Researcher: The target is a bacterial DUF600 family protein, with this sequence: MTIDDIYLKISQHIVDTIDAKWAVAIINSEIHVGAGHFNCVYKEDVSADVDYDFDSSFELFEAFENLHKITTEGGENNWNRAKFTLHPTGKFNVEFEWDQVLADEIESYSK

The starting minibinder is: QMFFVLFDTIKEIIIEDLGFSEKQANKAINDLKKALKKKGFKSIKTLAELIKIIILVVKKHKDDDDDDDDDDDN

Modelled complex:
């Protein structure tokens, strides 16, 4: 499974799940090994003030867990947040973030 | 917003990294499933809160006959 295969799976989920007209879809994920959290929203226009929710799925979660595994297997640049943005044209963007506050909170429970 | 847990992945981690036996791991995963079902995902508001539940359940099971095996890599 390649990174491109994973991006296609995420994009396919978005297209299959939104049953309305949309101009941009955004998935905000928080990923820890074995656990994840998702906020999935779309806008009818790129400039709209109103977001509409769409459903995540276990398969979407698996896609993001696989993405995390592949992108961090080199041991450099870890991340615990990813933002996936898709336009109906097929143009997409992925932003990775390391949230140190989240990481510190999780670490505190191990002690 | 929605939370997810990969129970098989967590089982692998607690066996490989924390030295749990298969029996310990199965008990811990079963109790984790029960704890999450009782708590309900609606009452969990953050990923960190979810991870806290996972870690606390796992720690309870680390105290049985196989605890202190962290150095053995079994």
């Amino acid at each position: 499974m390649t990174i491109d295969d994973i991006y296609l799976k995420i994009s396919q989920h978005i297209v299959d799940t939104i049953d309305a007209k949309w101009a941009v879809a955004i998935i905000n994920s928080e990923i820890h090994v074995g656990a994840g959290h998702f906020n999935c929203v779309y806008k009818e226009d790129v400039s709209a003030d109103v977001d509409y929710d769409f459903d995540s799925s276990f398969e979407l979660f698996e896609a993001f867990e696989n993405l995390h595994k592949i992108t961090t297997e080199g041991g450099e640049n870890n991340w615990n947040r990813a933002k996936f943005t898709l336009h109906p044209t097929g143009k997409f963007n992925v932003e990775f973030e390391w949230d140190q506050v989240l990481a510190d909170e999780i670490e505190s429970y191990s002690k | 917003q929605m939370f997810f847990v990969l129970f098989d992945t967590i089982k692998e981690i607690i066996i490989e990294d924390l030295g749990f036996s298969e029996k310990q791991a199965n008990k811990a995963i079963n109790d984790l499933k029960k704890a999450l079902k009782k708590k309900g995902f609606k009452s969990i508001k953050t990923l960190a809160e979810l991870i806290k539940i996972i870690i606390l359940v796992v720690k309870k099971h680390k105290d049985d006959d196989d605890d202190d095996d962290d150095d053995d890599d079994n």

Modeller: Every structure and effect on binding here is a computational judgement from a predicted interface, not a measurement.

Researcher: What does the binder substitution K52R do in the first round?

Modeller: It is predicted to leave binding about the same. In the binder's third helix, arginine lies against the target's Y109 just as lysine does. Both are long and positively charged, and the starting design remains the current lead.

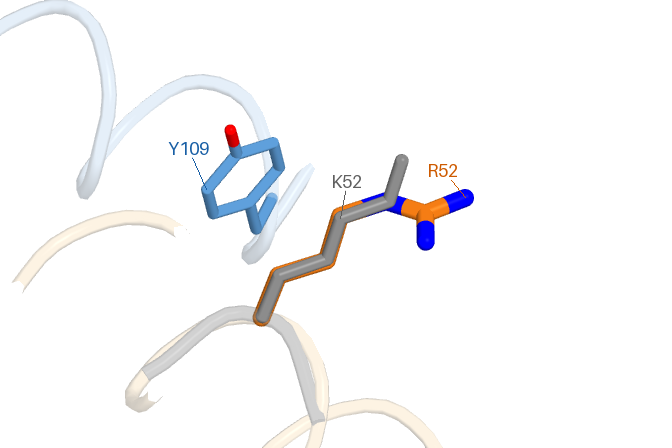
K52R beside the target's Y109, with the old side chain gray, the new one orange and target residues blue. Dashes in these pictures mark polar contacts in a single prediction; the text follows the consensus of the predictions, so the two can differ.

Researcher: What about Q1S, at the binder's N-terminus?

Modeller: That is predicted to boost binding greatly, and it joins the current lead. Glutamine touches and hydrogen-bonds to the target's H37. Serine does both and also contacts the target's N39. A short polar residue may fit more snugly against this target strand, though the contact change is modest for so large an effect.

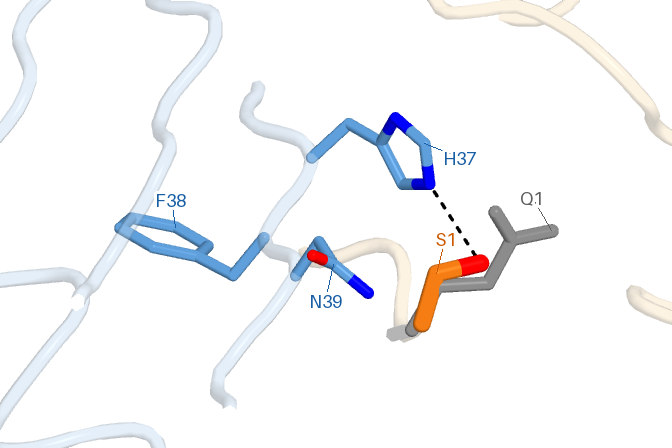
Q1S with the target's H37, F38 and N39.

Researcher: And I55N, in the third helix?

Modeller: Predicted binding hardly moves, so I55 stays. Asparagine keeps isoleucine's contact with the target's Y109 and adds a hydrogen bond to its backbone. Meanwhile, the binder's K59 loses its own bond to that backbone and its contact with the target's S110, so gain and loss may cancel.

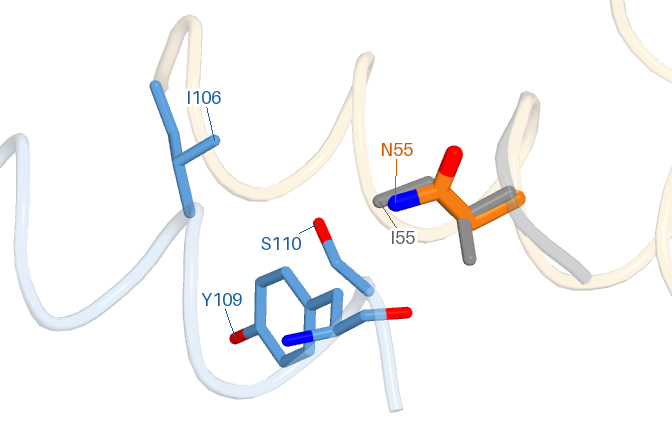
I55N with the target's I106, Y109 and S110.

Researcher: How does T9G fare in the first helix?

Modeller: No real change in binding is predicted, and T9 is retained. Threonine rests on the target's G34, whereas glycine, lacking a side chain, makes no steady contact. That packing appears to contribute little here.

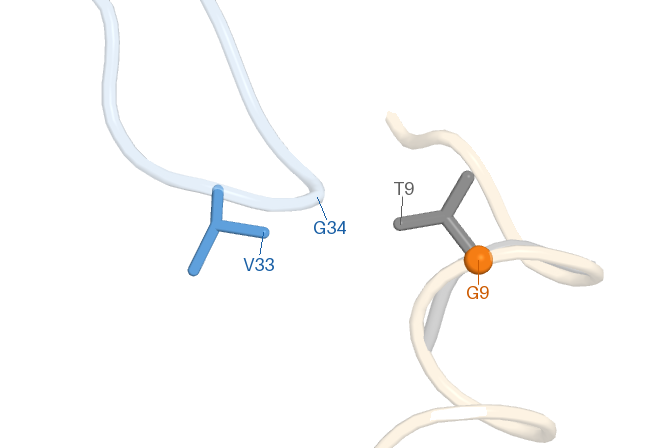
T9G near the target's V33 and G34.

Researcher: The next round is L6N, in the loop after the binder's strand.

Modeller: A large boost in binding is predicted, so N6 joins S1 in the current lead. Leucine packs against the target's G34, F61 and E65. Asparagine keeps the backbone hydrogen bond to G34 but trades packing there for contact with the target's F58. It still touches F61 and E65, and now hydrogen-bonds to E65. Its amide can donate to a carboxylate, which leucine's side chain cannot, and that plausibly explains the gain.

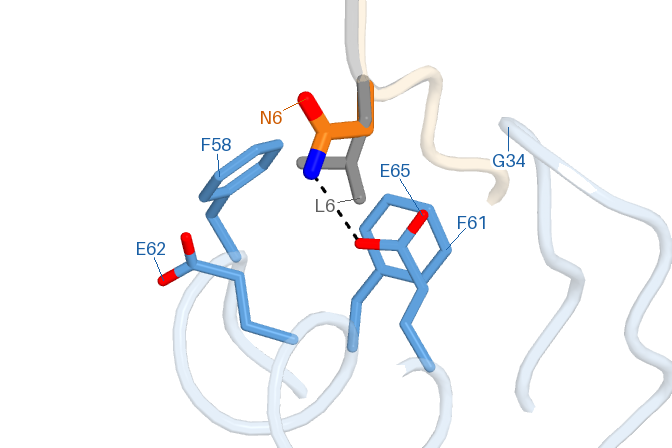
L6N with the target's G34, F58, F61, E62 and E65.

Researcher: What happens with L47N, in the third helix?

Modeller: It is predicted to diminish binding, so L47 stays. Leucine covers the target's E30, I31, A35 and G36. Asparagine keeps E30 and G36 and reaches H37, but lets go of the nonpolar I31 and A35, suggesting that this patch prefers a hydrophobic partner. The binder's K59 also loses its bond to the target's Y109 backbone and its contact with S110.

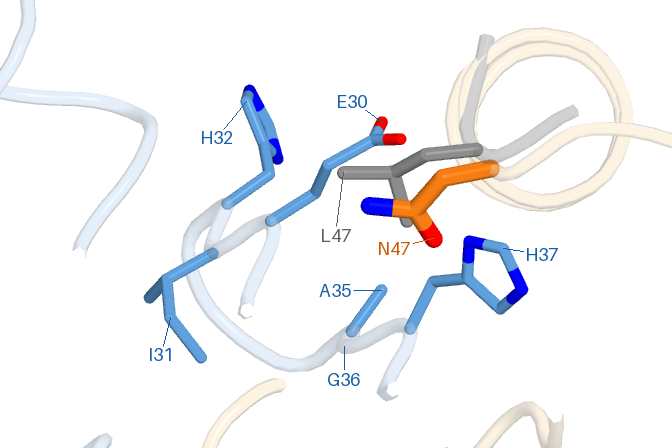
L47N with the target's E30, I31, H32, A35, G36 and H37.

Researcher: What does K52R do now that S1 and N6 are in place?

Modeller: Again, predicted binding is essentially unchanged. Either side chain leans on the target's Y109, and arginine's broader charged tip finds no new partner. The current lead keeps K52.

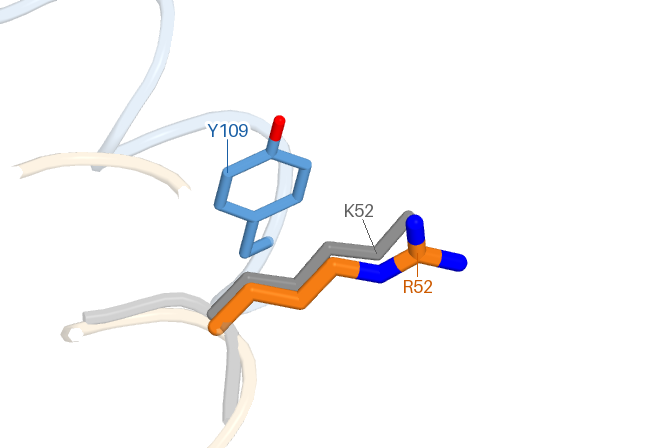
K52R next to the target's Y109.

Researcher: And F3L, in the binder's strand?

Modeller: This substitution is predicted to be neutral for binding and is not carried forward. Leucine takes over phenylalanine's packing on the target's H37, so an aromatic ring seems unnecessary. Elsewhere, the binder's T9 picks up the target's V33, while its K59 slips off the target's S110.

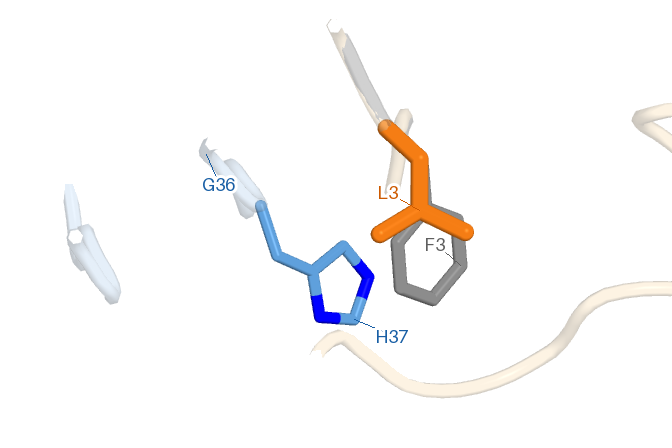
F3L with the target's G36 and H37.

Researcher: What about its neighbour, with M2K?

Modeller: Binding is predicted to hold steady, and M2 remains. Both residues hydrogen-bond to the target's F38 backbone to backbone, an interaction that needs no particular side chain. The binder's K59 loses its bond to the target's Y109 and its contact with S110, at no apparent cost.

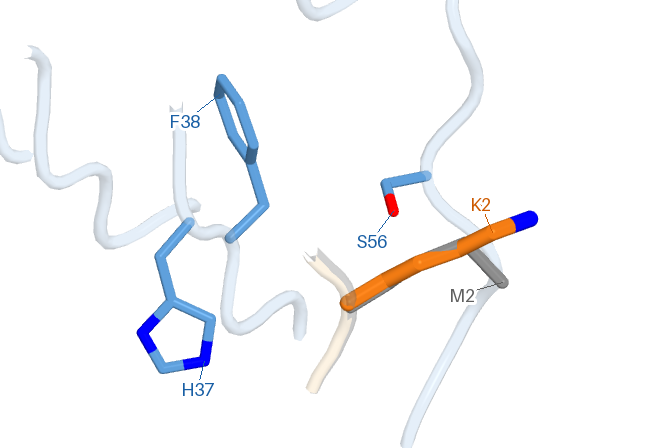
M2K with the target's H37, F38 and S56.

Researcher: This round returns to position 3, with F3W.

Modeller: That makes little difference to predicted binding, so F3 stays. Tryptophan sits on the target's H37 as phenylalanine does. The binder's L47 gains contact with the target's L102, and its L50 with the target's A35, without evident benefit. Position 3 seems to accept hydrophobic residues of quite different sizes.

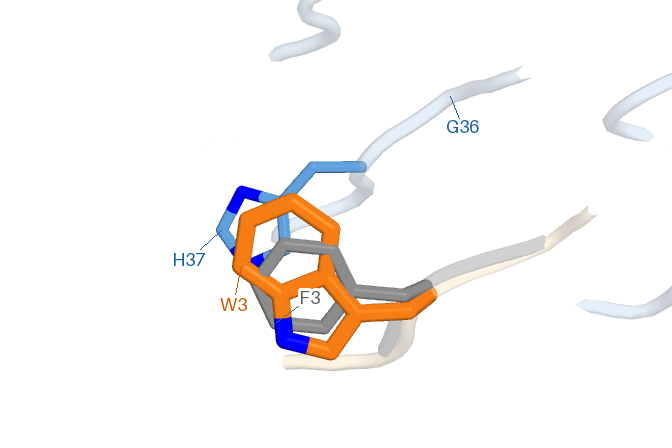
F3W with the target's G36 and H37.

Researcher: How does I55L compare?

Modeller: Predicted binding is about level with the current lead, which keeps I55. Leucine, an isomer of isoleucine, preserves the packing on the target's Y109, while the binder's K59 loses touch with the target's S110. With asparagine also tolerated earlier, position 55 looks permissive.

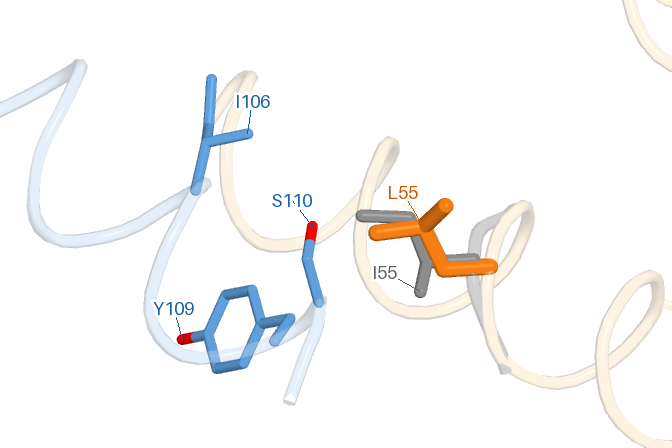
I55L with the target's I106, Y109 and S110.

Researcher: What comes of K59S, further along that helix?

Modeller: It is predicted neither to boost nor to diminish binding, and it is not adopted. Lysine hydrogen-bonds to the backbone of the target's Y109 and K111 and touches S110, whereas the shorter serine makes no steady contact. The binder's N6 and T9 gain packing on the target's G34 and V33, respectively. Those gains may compensate, or lysine's bonds at the target's tail may simply be worth little.

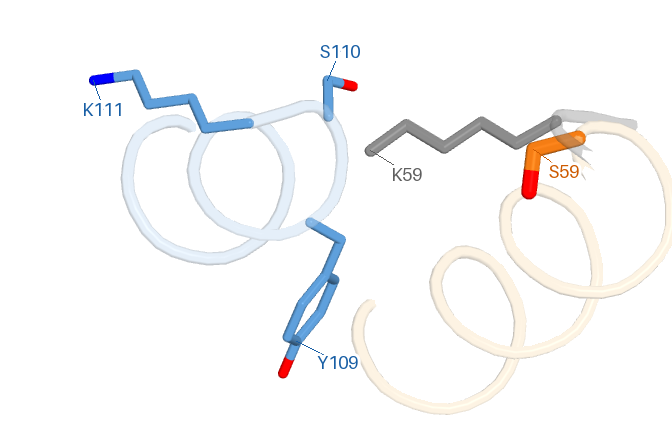
K59S with the target's Y109, S110 and K111.

Researcher: And L50F, also in the third helix?

Modeller: The prediction is that it diminishes binding, so L50 is kept. Leucine only grazes the target's A35, while phenylalanine packs against it. The binder's N6 loses the target's F58 but gains G34, and its T9 gains the target's V33. The bulkier ring may nudge the binder out of its preferred seating, although the contacts do not establish that.

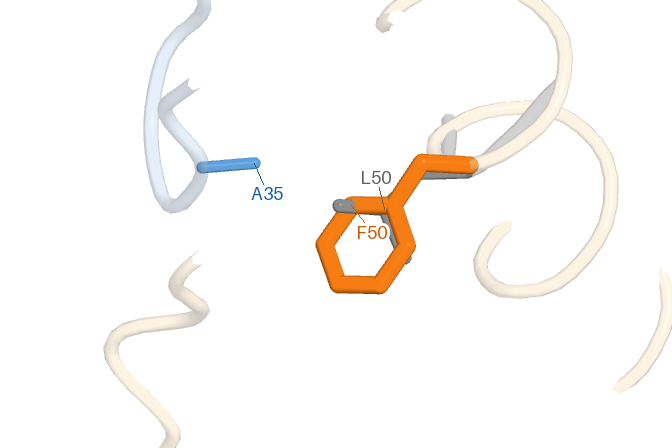
L50F beside the target's A35.

Researcher: What does F4W do in the strand?

Modeller: Binding is predicted to stay much as it is, and the current lead retains F4. Both residues form a backbone hydrogen bond with the target's G36 and nestle among its F38, S56, S57, F58 and F61. Tryptophan adds a hydrogen bond to S56 with no clear reward. This aromatic-rich pocket appears to suit either ring.

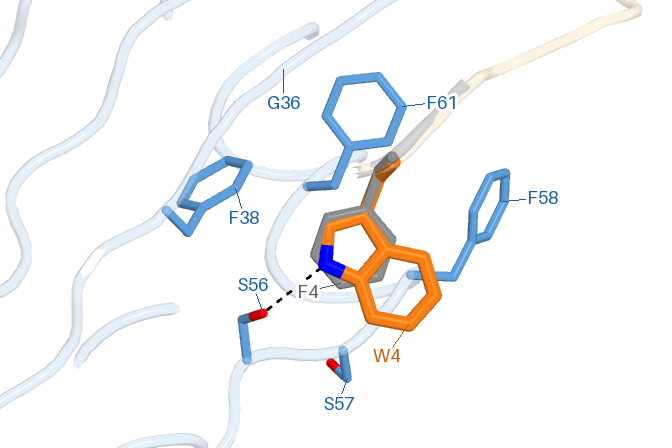
F4W with the target's G36, F38, S56, S57, F58 and F61.

Researcher: What about E22K, in the second helix?

Modeller: No appreciable effect on binding is predicted, so E22 stays. Neither glutamate nor lysine makes steady contact with the target, which probably explains why reversing the charge matters so little.

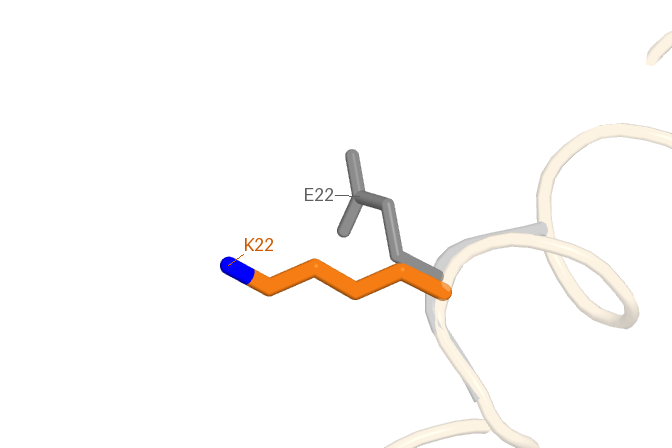
E22K, with no target residue close enough to be drawn.

Researcher: The next substitution is N6I.

Modeller: It is predicted to diminish binding sharply, and N6 stays. Isoleucine keeps the backbone bond to the target's G34 and the packing on F58 and F61, but loses both the contact and the hydrogen bond with E65. The binder's K59 also leaves the target's S110. Since leucine and isoleucine both fare much worse than asparagine, the polar link to E65 is the likeliest reason.

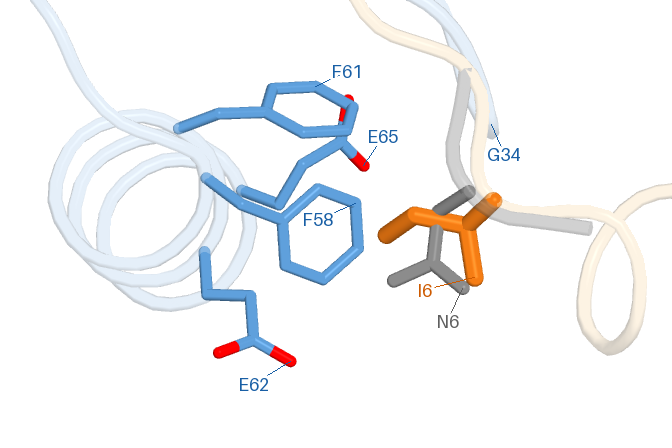
N6I with the target's G34, F58, F61, E62 and E65.

Researcher: And V5K, in the binder's strand?

Modeller: That substitution is predicted to diminish binding greatly, so V5 is kept. Valine and lysine alike only brush the target's G34, A35, F58 and F61. The binder's T9 and L50 even gain packing on the target's V33 and A35, respectively, so the contacts do not explain the drop. Possibly lysine's charge is unwelcome in these nonpolar surroundings, or the strand is steadier with a beta-branched residue.

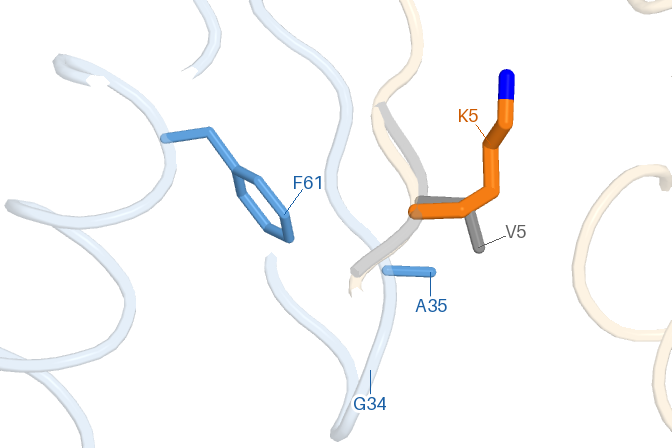
V5K with the target's G34, A35 and F61.

Researcher: Which design comes out best overall?

Modeller: The one carrying Q1S and L6N, which has a confidently modelled interface and is predicted to bind far better than the start. Its sequence is: SMFFVNFDTIKEIIIEDLGFSEKQANKAINDLKKALKKKGFKSIKTLAELIKIIILVVKKHKDDDDDDDDDDDN

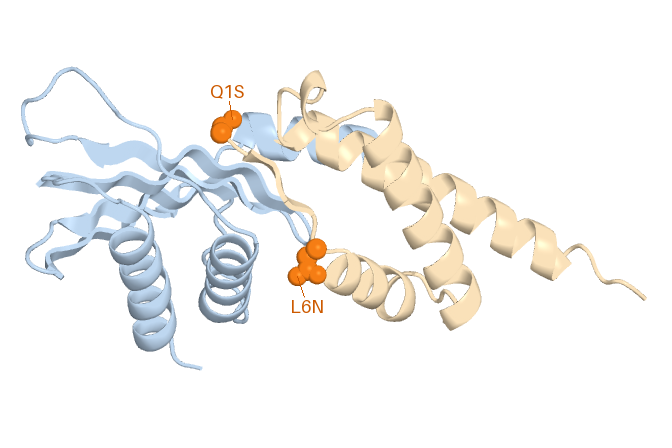
The final complex, with the target pale blue, the binder pale orange and the side chains changed by Q1S and L6N as orange spheres.

Researcher: So what does this target want from a binder?

Modeller: The predictions favor an N-terminal segment whose positions 2, 4 and 6 pair with the target's backbone at F38, G36 and G34. They favor a small polar serine at binder position 1, against the target's H37 and N39, and asparagine at position 6, hydrogen-bonding to the target's E65. Between them, position 4 suits an aromatic ring in the pocket by the target's F38, F58 and F61, and position 5 suits valine.

In the binder's third helix, they favor hydrophobic leucine at 47, over the target's I31 and A35, and leucine rather than a bulkier ring at 50. The binder's I51 also packs on the target's H32 and I106, though its importance is untested. Binder positions 2, 3, 9, 22, 52, 55 and 59 tolerate the substitutions tried, so an extra contact is no guarantee of a predicted gain. The choices to avoid are glutamine at 1, lysine at 5, leucine or isoleucine at 6, asparagine at 47 and phenylalanine at 50.